# A nanobody against an ADF-H domain protein from Amoebophrya

The target, an ADF-H domain-containing protein from an unclassified Amoebophrya, or possibly one domain of it: MSMSGVVLGDGCKELFTQMQLKHNLRYLTFEIKDKKTIVPVAQADKSKTYADFLGILPAGKPLYCLVDVPFTAKTGAETSKMVFVFWCPDDCGVKEKMLYASSKDVLRKTFTGIQCEVQANDKGDLVEADIIKKLM

The starting binder, a 120-residue nanobody: QVQLQESGGGLVQPGGSLRLSCAASGSISSLFYMGWYRQDPGKGRELVALIFQLGSTTYAGSVKGRFTISRDNAKNTVYLEMSSLKPEDTAVYYCNAVKLGPVPGPEEFWGQGTQVTVSS

The two are predicted to dock like this:
């Protein structure tokens, strides 16, 4: 339970676990429903790209996102890492921003093994090359 | 568009058993969940059971231990095995599904309902 009282909805942990273990998804996104429950709202397989992920981010509304980011490691190996993105555009309502900000820990406590978290207020905070630099 | 068709409802005596089926018009393996709700006249719909994409299940407390939800992905069908039926289980049972696409906005689908009546 978070400070806000928001809880993780049924099925969310299973989707995360599948994404983490099977590497089957490009992205998985979540919203807070009824100010009470985090629920998944989109999933996409790896036929979708990082650019496709940026394309689904809503204007004026927050979103919790898990995105798989492929890159070439310094060793030359092709690899990927999962990034937690808290999409929180500046034009969101203050109460909604606060609800999402205070509820984020519910996800982070459950979604273990994710080493990179980014809060983004606009798409300029999510430039792919900059994200990859953080993963290297 | 997912179309859902329930079957298997009917009249049964207390303590009896029924099996409800819900056939989907397409693959169910990619749906986030399918399941059953029920409704008394004049009341809202009440969750009965859900089965999620990876096979985990959720039950309402009032049916736990008596009802079992399952699925057959090859037949695109979800089942509700109901046993130890009580008059309180009398309701219209609705099949429900939720699909998650690549754009935020889960899609919900509902069947037309099947009547279950538990009466002497």
């Amino acid at each position: 339970m978070s400070m806000s009282g928001v809880v993780l909805g049924d099925g969310c942990k299973e989707l995360f676990t599948q994404m983490q273990l099977k590497h089957n998804l490009r992205y998985l996104t979540f919203e807070i429903k009824d100010k009470k429950t985090i629920v998944p709202v989109a999933q996409a397989d790896k036929s979708k790209t990082y650019a496709d992920f940026l394309g689904i981010l809503p204007a004026g509304k927050p979103l919790y996102c898990l995105v798989d980011v492929p890159f070439t490691a310094k060793t030359g190996a092709e690899t990927s890492k999962m990034v937690f993105v808290f999409w929180c555009p500046d034009d969101c309502g203050v109460k909604e921003k606060m609800l999402y900000a205070s509820s984020k820990d519910v996800l982070r406590k459950t979604f273990t093994g994710i080493q990179c978290e980014v809060q983004a207020n606009d798409k300029g905070d999510l430039v792919e090359a900059d994200i990859i630099k953080k993963l290297m | 568009q997912v179309q859902l068709q329930e079957s298997g409802g009917g009249l049964v005596q207390p303590g009896g058993s029924l099996r409800l089926s819900c056939a989907a018009s397409g693959s169910i393996s990619s749906l986030f969940y399918m399941g059953w709700y029920r409704q008394d006249p004049g009341k809202g719909r009440e969750l009965v059971a859900l089965i999620f994409q990876l096979g985990s299940t959720t039950y309402a407390g009032s049916v736990k231990g008596r009802f079992t939800i399952s699925r057959d992905n090859a037949k695109n069908t979800v089942y509700l095995e109901m046993s130890s039926l009580k008059p309180e289980d009398t309701a219209v049972y609705y099949c429900n599904a939720v699909k998650l696409g690549p754009v935020p906005g889960p899609e919900e689908f509902w069947g037309q309902g099947t009547q279950v009546t538990v009466s002497s």

In the starting model, CDR1 and CDR2 lay against target Asp10 and Gly11, in a loop, and the helical residues Glu14, Leu15 and Gln18. CDR3 ran along the target strand from Pro40 to Gln43 and also reached Tyr27, Lys48 and Ile56. Numbering is sequential along each chain and follows no antibody scheme.

All structures and binding outcomes here were predicted, and none was measured. Each candidate was made from the incumbent, the best design up to that point, and compared with it.

## 1. P104Y

Binder Pro104, in CDR3, rested against target Val41, Ala42 and Ile56. The prediction for P104Y suggested poorer binding, and the starting design remained the incumbent.

The tyrosine kept Val41, hydrogen-bonded to target Glu31 and reached Lys61 and Leu63, but it left Ala42 and Ile56. The new contacts probably did not repay the loss of proline's compact fit and backbone restraint.

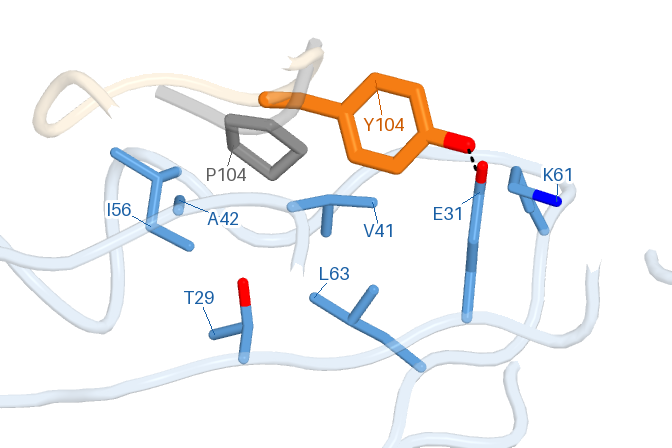
P104Y near target Glu31, Val41, Ala42, Ile56, Lys61 and Leu63, with the old side chain gray, the new one orange and target residues blue. Here and below, any dashes link polar atoms that lie close in one sampled model; the discussion ignores those that don't recur across predictions.

## 2. L100G

Binder Leu100, also in CDR3, lay across target Pro40, Val41 and Gln43. In the L100G variant, the modelled association was weaker than in the incumbent, and the mutation was dropped.

Glycine only grazed Val41, and the nanobody settled in a different orientation. Removing the side chain and freeing the backbone likely cost the loop an anchor on the strand.

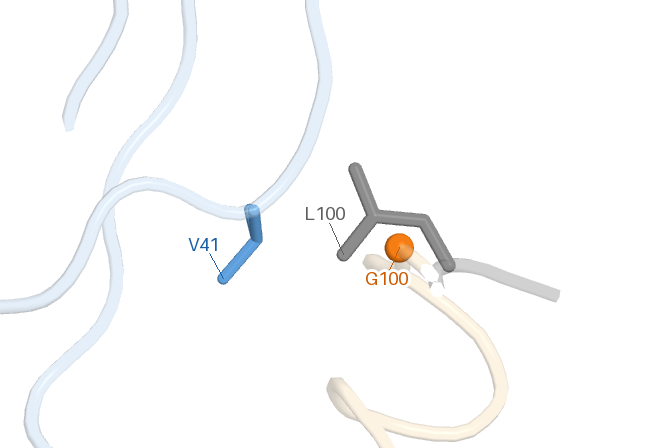
L100G near target Val41, with the old binder laid onto the new pose.

## 3. V103I

Binder Val103 in CDR3 made only glancing contact with target Val41, Ala42 and Ile56. Predicted affinity for V103I was essentially unaltered, so valine stayed.

Isoleucine brushed the same residues just as lightly. Its extra carbon apparently found nothing to fill.

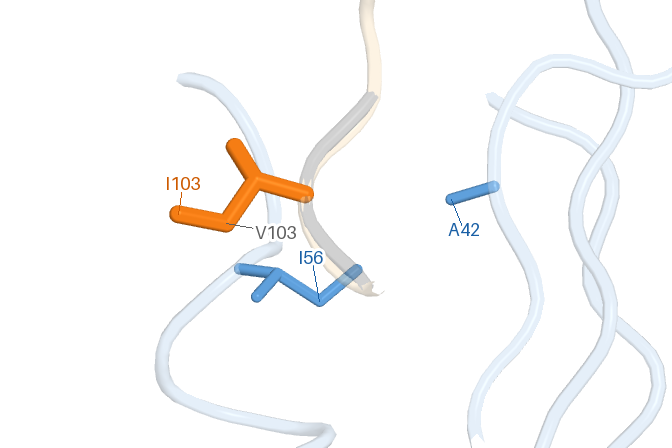
V103I beside target Ala42 and Ile56.

## 4. M34V

Binder Met34, in CDR1, had no consistent contact with the target. Modelling M34V suggested better binding, and this candidate became the incumbent.

Valine made no lasting contact either, so the interface does not explain the gain. A β-branched residue might steady the strand leaving CDR1, but that is conjecture.

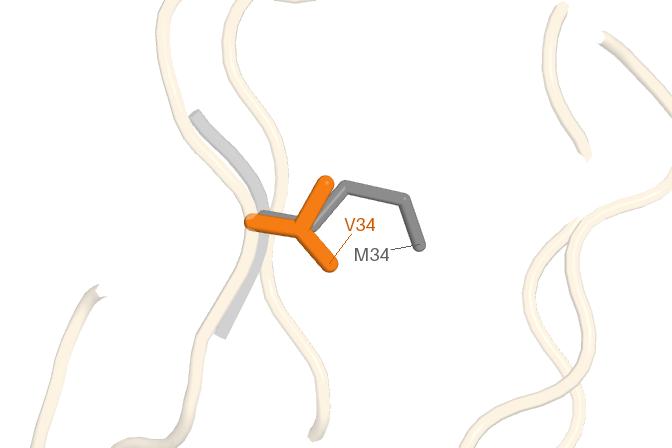
M34V, with no target residue close enough to be drawn.

## 5. F32T

Binder Phe32 in CDR1 sat against target Gly11, Leu15 and Pro40. The F32T variant was predicted to bind more strongly than the incumbent and replaced it, with Val34 retained.

Threonine kept Leu15 and hydrogen-bonded to target Gln43. Binder Tyr33 now met Gly11 and bonded to the backbone of Asp10, while framework Tyr37 also hydrogen-bonded to Asp10. In exchange, binder Phe52 lost Asp10, and Leu54 lost Glu14 and Gln18. Removing the bulky ring seems to have let the two tyrosines settle against the target loop.

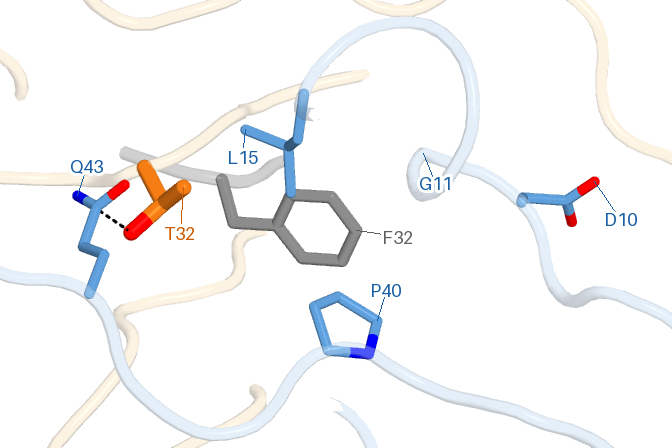
F32T among target Asp10, Gly11, Leu15, Pro40 and Gln43.

## 6. P106A

Binder Pro106 in CDR3 leaned on target Val41. Predicted affinity improved with P106A, which joined Thr32 and Val34 in the incumbent.

Alanine itself only skimmed Pro40 and Val41, and the gains appeared elsewhere. Binder Tyr33 reached target Leu15, Leu50 reached Asp10 and Pro104 reached Leu63, although Leu54 lost a contact with Lys22. Releasing this proline's constraint may have allowed the rest of the binding face to seat better.

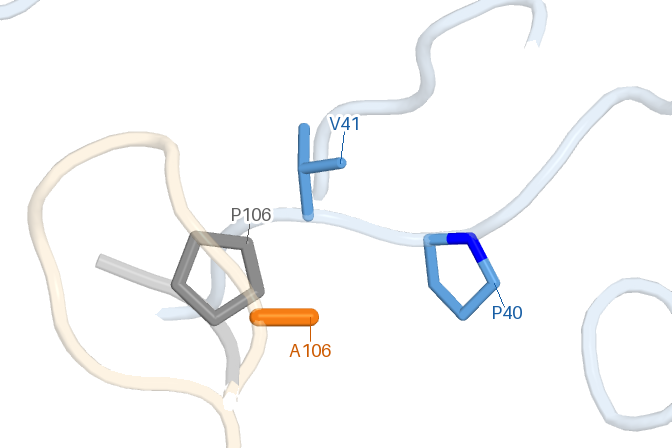
P106A beside target Pro40 and Val41.

## 7. P104E

Binder Pro104 now touched target Val41, Ala42, Ile56 and Leu63. The calculation for P104E pointed to poorer binding, and proline was kept.

Glutamate held Val41 and formed a salt bridge with target Lys61, but it also came close to the like charge of Glu31. Binder Gly105 lost its backbone hydrogen bond to Val41 and Leu50 left Asp10, while Ser56 gained a bond to Gln18. Repulsion may have contributed, but tyrosine had also fared worse here. The likelier common cause was losing a small, rigid residue that fitted against Ala42 and Ile56.

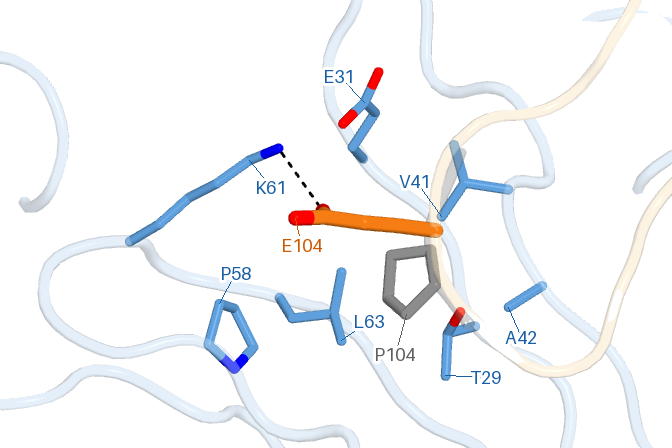
P104E with target Glu31, Val41, Ala42, Lys61 and Leu63.

## 8. S56N

Binder Ser56 in CDR2 hydrogen-bonded to target Glu14. In the S56N variant, modelled binding was about as strong as in the incumbent, which stood.

Asparagine gave up that bond and lay against Gln18. Binder Leu54 picked up target Gln18 and Lys22, and the bond from Thr32 to Gln43, which came and went between models, reappeared. Binder Tyr33 lost Leu15, however, and Leu50 lost Asp10. These exchanges appear to have cancelled out.

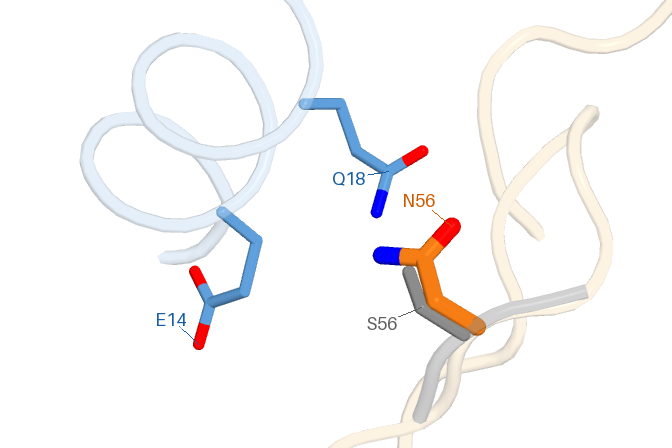
S56N beside target Glu14 and Gln18.

## 9. F52R

Binder Phe52 in CDR2 covered target Gly11, Glu14 and Leu15. Predicted affinity for F52R was severely compromised, and the candidate was set aside.

The nanobody moved to another pose, with arginine against target Val39 and Val41 and in a salt bridge with Glu31. A flexible, charged side chain was probably a poor substitute for a flat, nonpolar ring over Gly11 and Leu15. The salt bridge belonged to a displaced complex and did not rescue it.

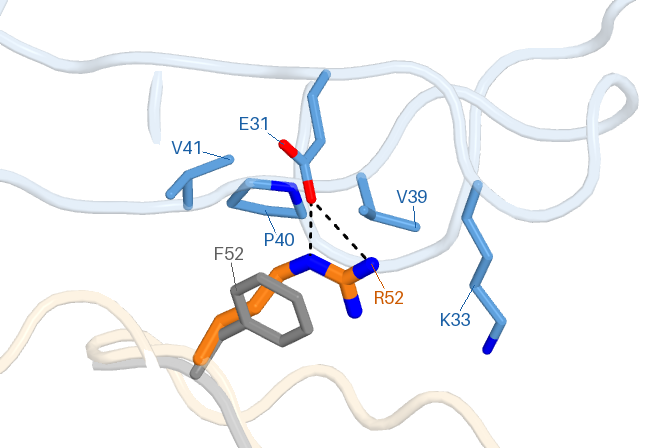
F52R near target Glu31, Val39 and Val41, with the old binder laid onto the new pose.

## 10. Y33F

Binder Tyr33 in CDR1 hydrogen-bonded to the backbone of target Asp10 and contacted Gly11 and Leu15. Modelling Y33F suggested little change in binding, and tyrosine was retained.

Phenylalanine lost the hydrogen bond, kept Gly11 and Leu15, and added Pro40. Either the ring mattered more than the hydroxyl, or the added contact made up for the bond.

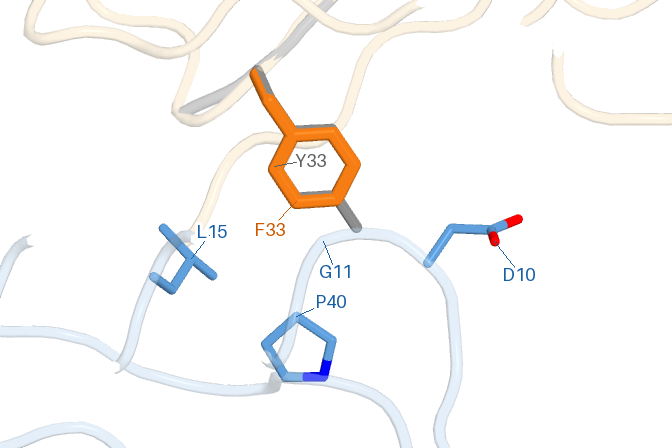
Y33F among target Asp10, Gly11, Leu15 and Pro40.

## 11. F52S

This candidate returned to binder Phe52 and its seat on target Gly11, Glu14 and Leu15. The F52S variant was predicted to bind far more weakly than the incumbent and was discarded.

The complex could not be placed reliably, so no contacts could be assigned to serine. Since both a long and a short polar residue had fared badly, the loss of the nonpolar ring was the likely cause.

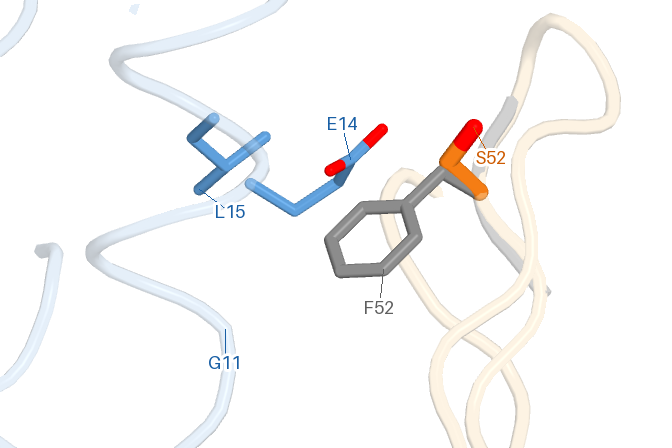
F52S laid onto the earlier design's pose, with target Gly11, Glu14 and Leu15.

## 12. L100N

In the incumbent, binder Leu100 spanned target Pro40, Val41, Ala42 and Gln43. Computed affinity for L100N fell sharply, and leucine stayed.

No trustworthy binding mode emerged. Asparagine is near leucine in size, but its amide is costly to bury without hydrogen-bonding partners. Together with the glycine result, this suggested that the strand needed hydrophobic bulk at this position.

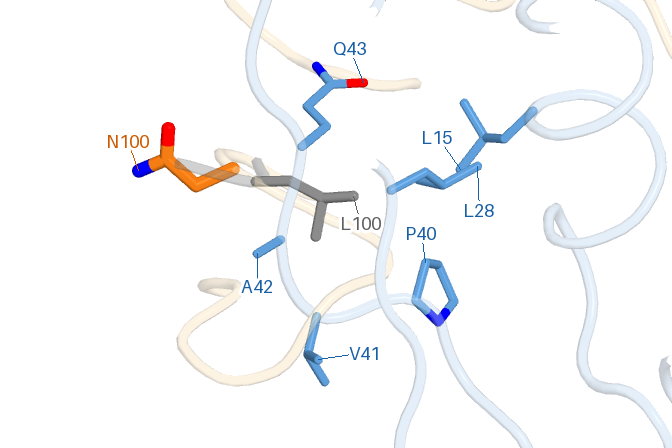
L100N laid onto the earlier design's pose, with target Leu15, Leu28 and Pro40 through Gln43.

## 13. P102N

Binder Pro102 in CDR3 hydrogen-bonded through its backbone to target Tyr27. The prediction for P102N suggested roughly unchanged binding, and the incumbent stood.

Asparagine preserved that bond and added one to the backbone of target Gln43. The Tyr27 bond evidently did not need proline, and the new one may have merely replaced a bond to water.

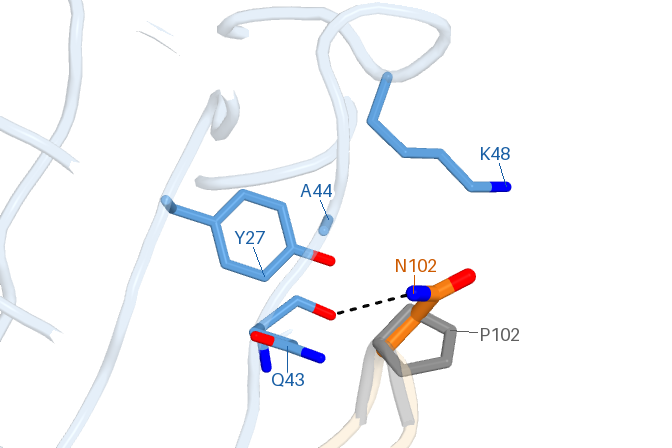
P102N near target Tyr27, Gln43, Ala44 and Lys48.

## 14. P102D

This mutation put an acid in place of the same binder proline, whose backbone was bonded to target Tyr27. In the P102D variant, binding was computed to be about as strong as in the incumbent, so proline was kept.

Aspartate retained the backbone bond and formed a salt bridge with target Lys48. Binder Leu54 gained Gln18 and Val103 gained Ile56, while Pro104 lost Ala42. Surface salt bridges often yield little net benefit, and the similar results for proline, asparagine and aspartate suggested that this position acted mainly through its backbone.

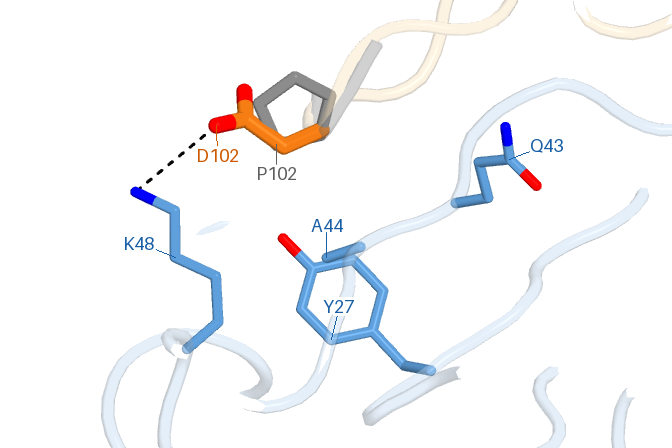
P102D near target Tyr27, Gln43, Ala44 and Lys48.

## 15. F52Y

Here a hydroxyl was added to binder Phe52, the ring lying on target Gly11, Glu14 and Leu15. Predicted affinity for F52Y was compromised, and phenylalanine remained.

The nanobody adopted a different pose, with tyrosine against target Glu31 and Val41. The predicted penalty was smaller than for arginine or serine, but aromaticity alone was not enough. The original seat may have offered the hydroxyl neither room nor a partner.

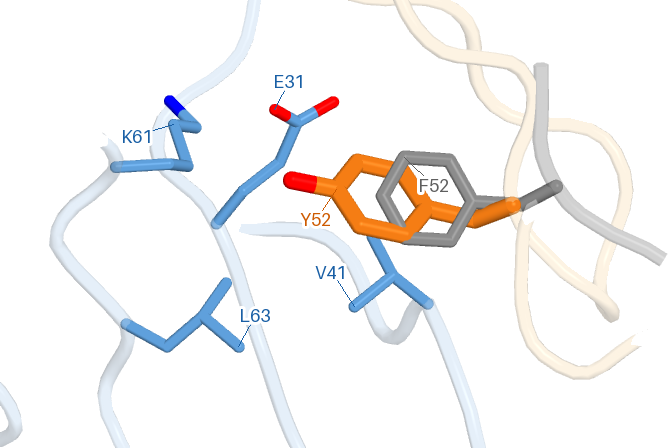
F52Y near target Glu31, Val41, Lys61 and Leu63, with the old binder laid onto the new pose.

## The resulting design

The best design was candidate 6, carrying F32T/M34V/P106A: QVQLQESGGGLVQPGGSLRLSCAASGSISSLTYVGWYRQDPGKGRELVALIFQLGSTTYAGSVKGRFTISRDNAKNTVYLEMSSLKPEDTAVYYCNAVKLGPVPGAEEFWGQGTQVTVSS

It was predicted to bind far better than the starting nanobody, with a confidently modelled interface. None of its mutations made extensive new contacts of its own, so their benefit appeared to be largely indirect.

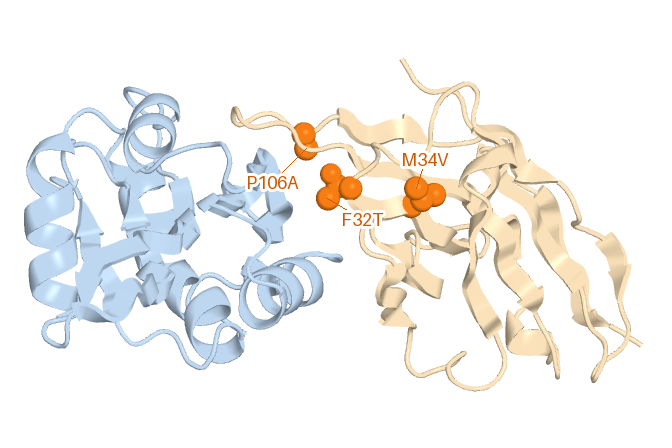
The whole final complex, with the target pale blue, the binder pale orange and the side chains that differ from the start as orange spheres.

## What this target wants from a binder

The predictions favored nonpolar cover on two parts of the target. Over Gly11, Glu14 and Leu15, they called for phenylalanine at binder position 52 and accepted either tyrosine or phenylalanine at 33. Along the strand from Pro40 to Gln43, they preferred hydrophobic Leu100 and compact Pro104, the latter also reaching Ile56 and Leu63.

Backbone hydrogen bonds from binder Gly101 to Gln43, Gly105 to Val41 and residue 102 to Tyr27 held CDR3 in register. Binder Tyr37, Leu47 and Leu50 surrounded target Asp10, and Glu108 paired with Lys33, although those binder residues were never varied.

Around this core, the models favored the smaller Thr32, Val34 and Ala106, and tolerated the substitutions tried at 56, 102 and 103. They argued against polar groups at 52, a polar or absent side chain at 100, and a large or acidic residue at 104. New hydrogen bonds and salt bridges did not make up the predicted loss when a well-fitted nonpolar side chain was given up for them.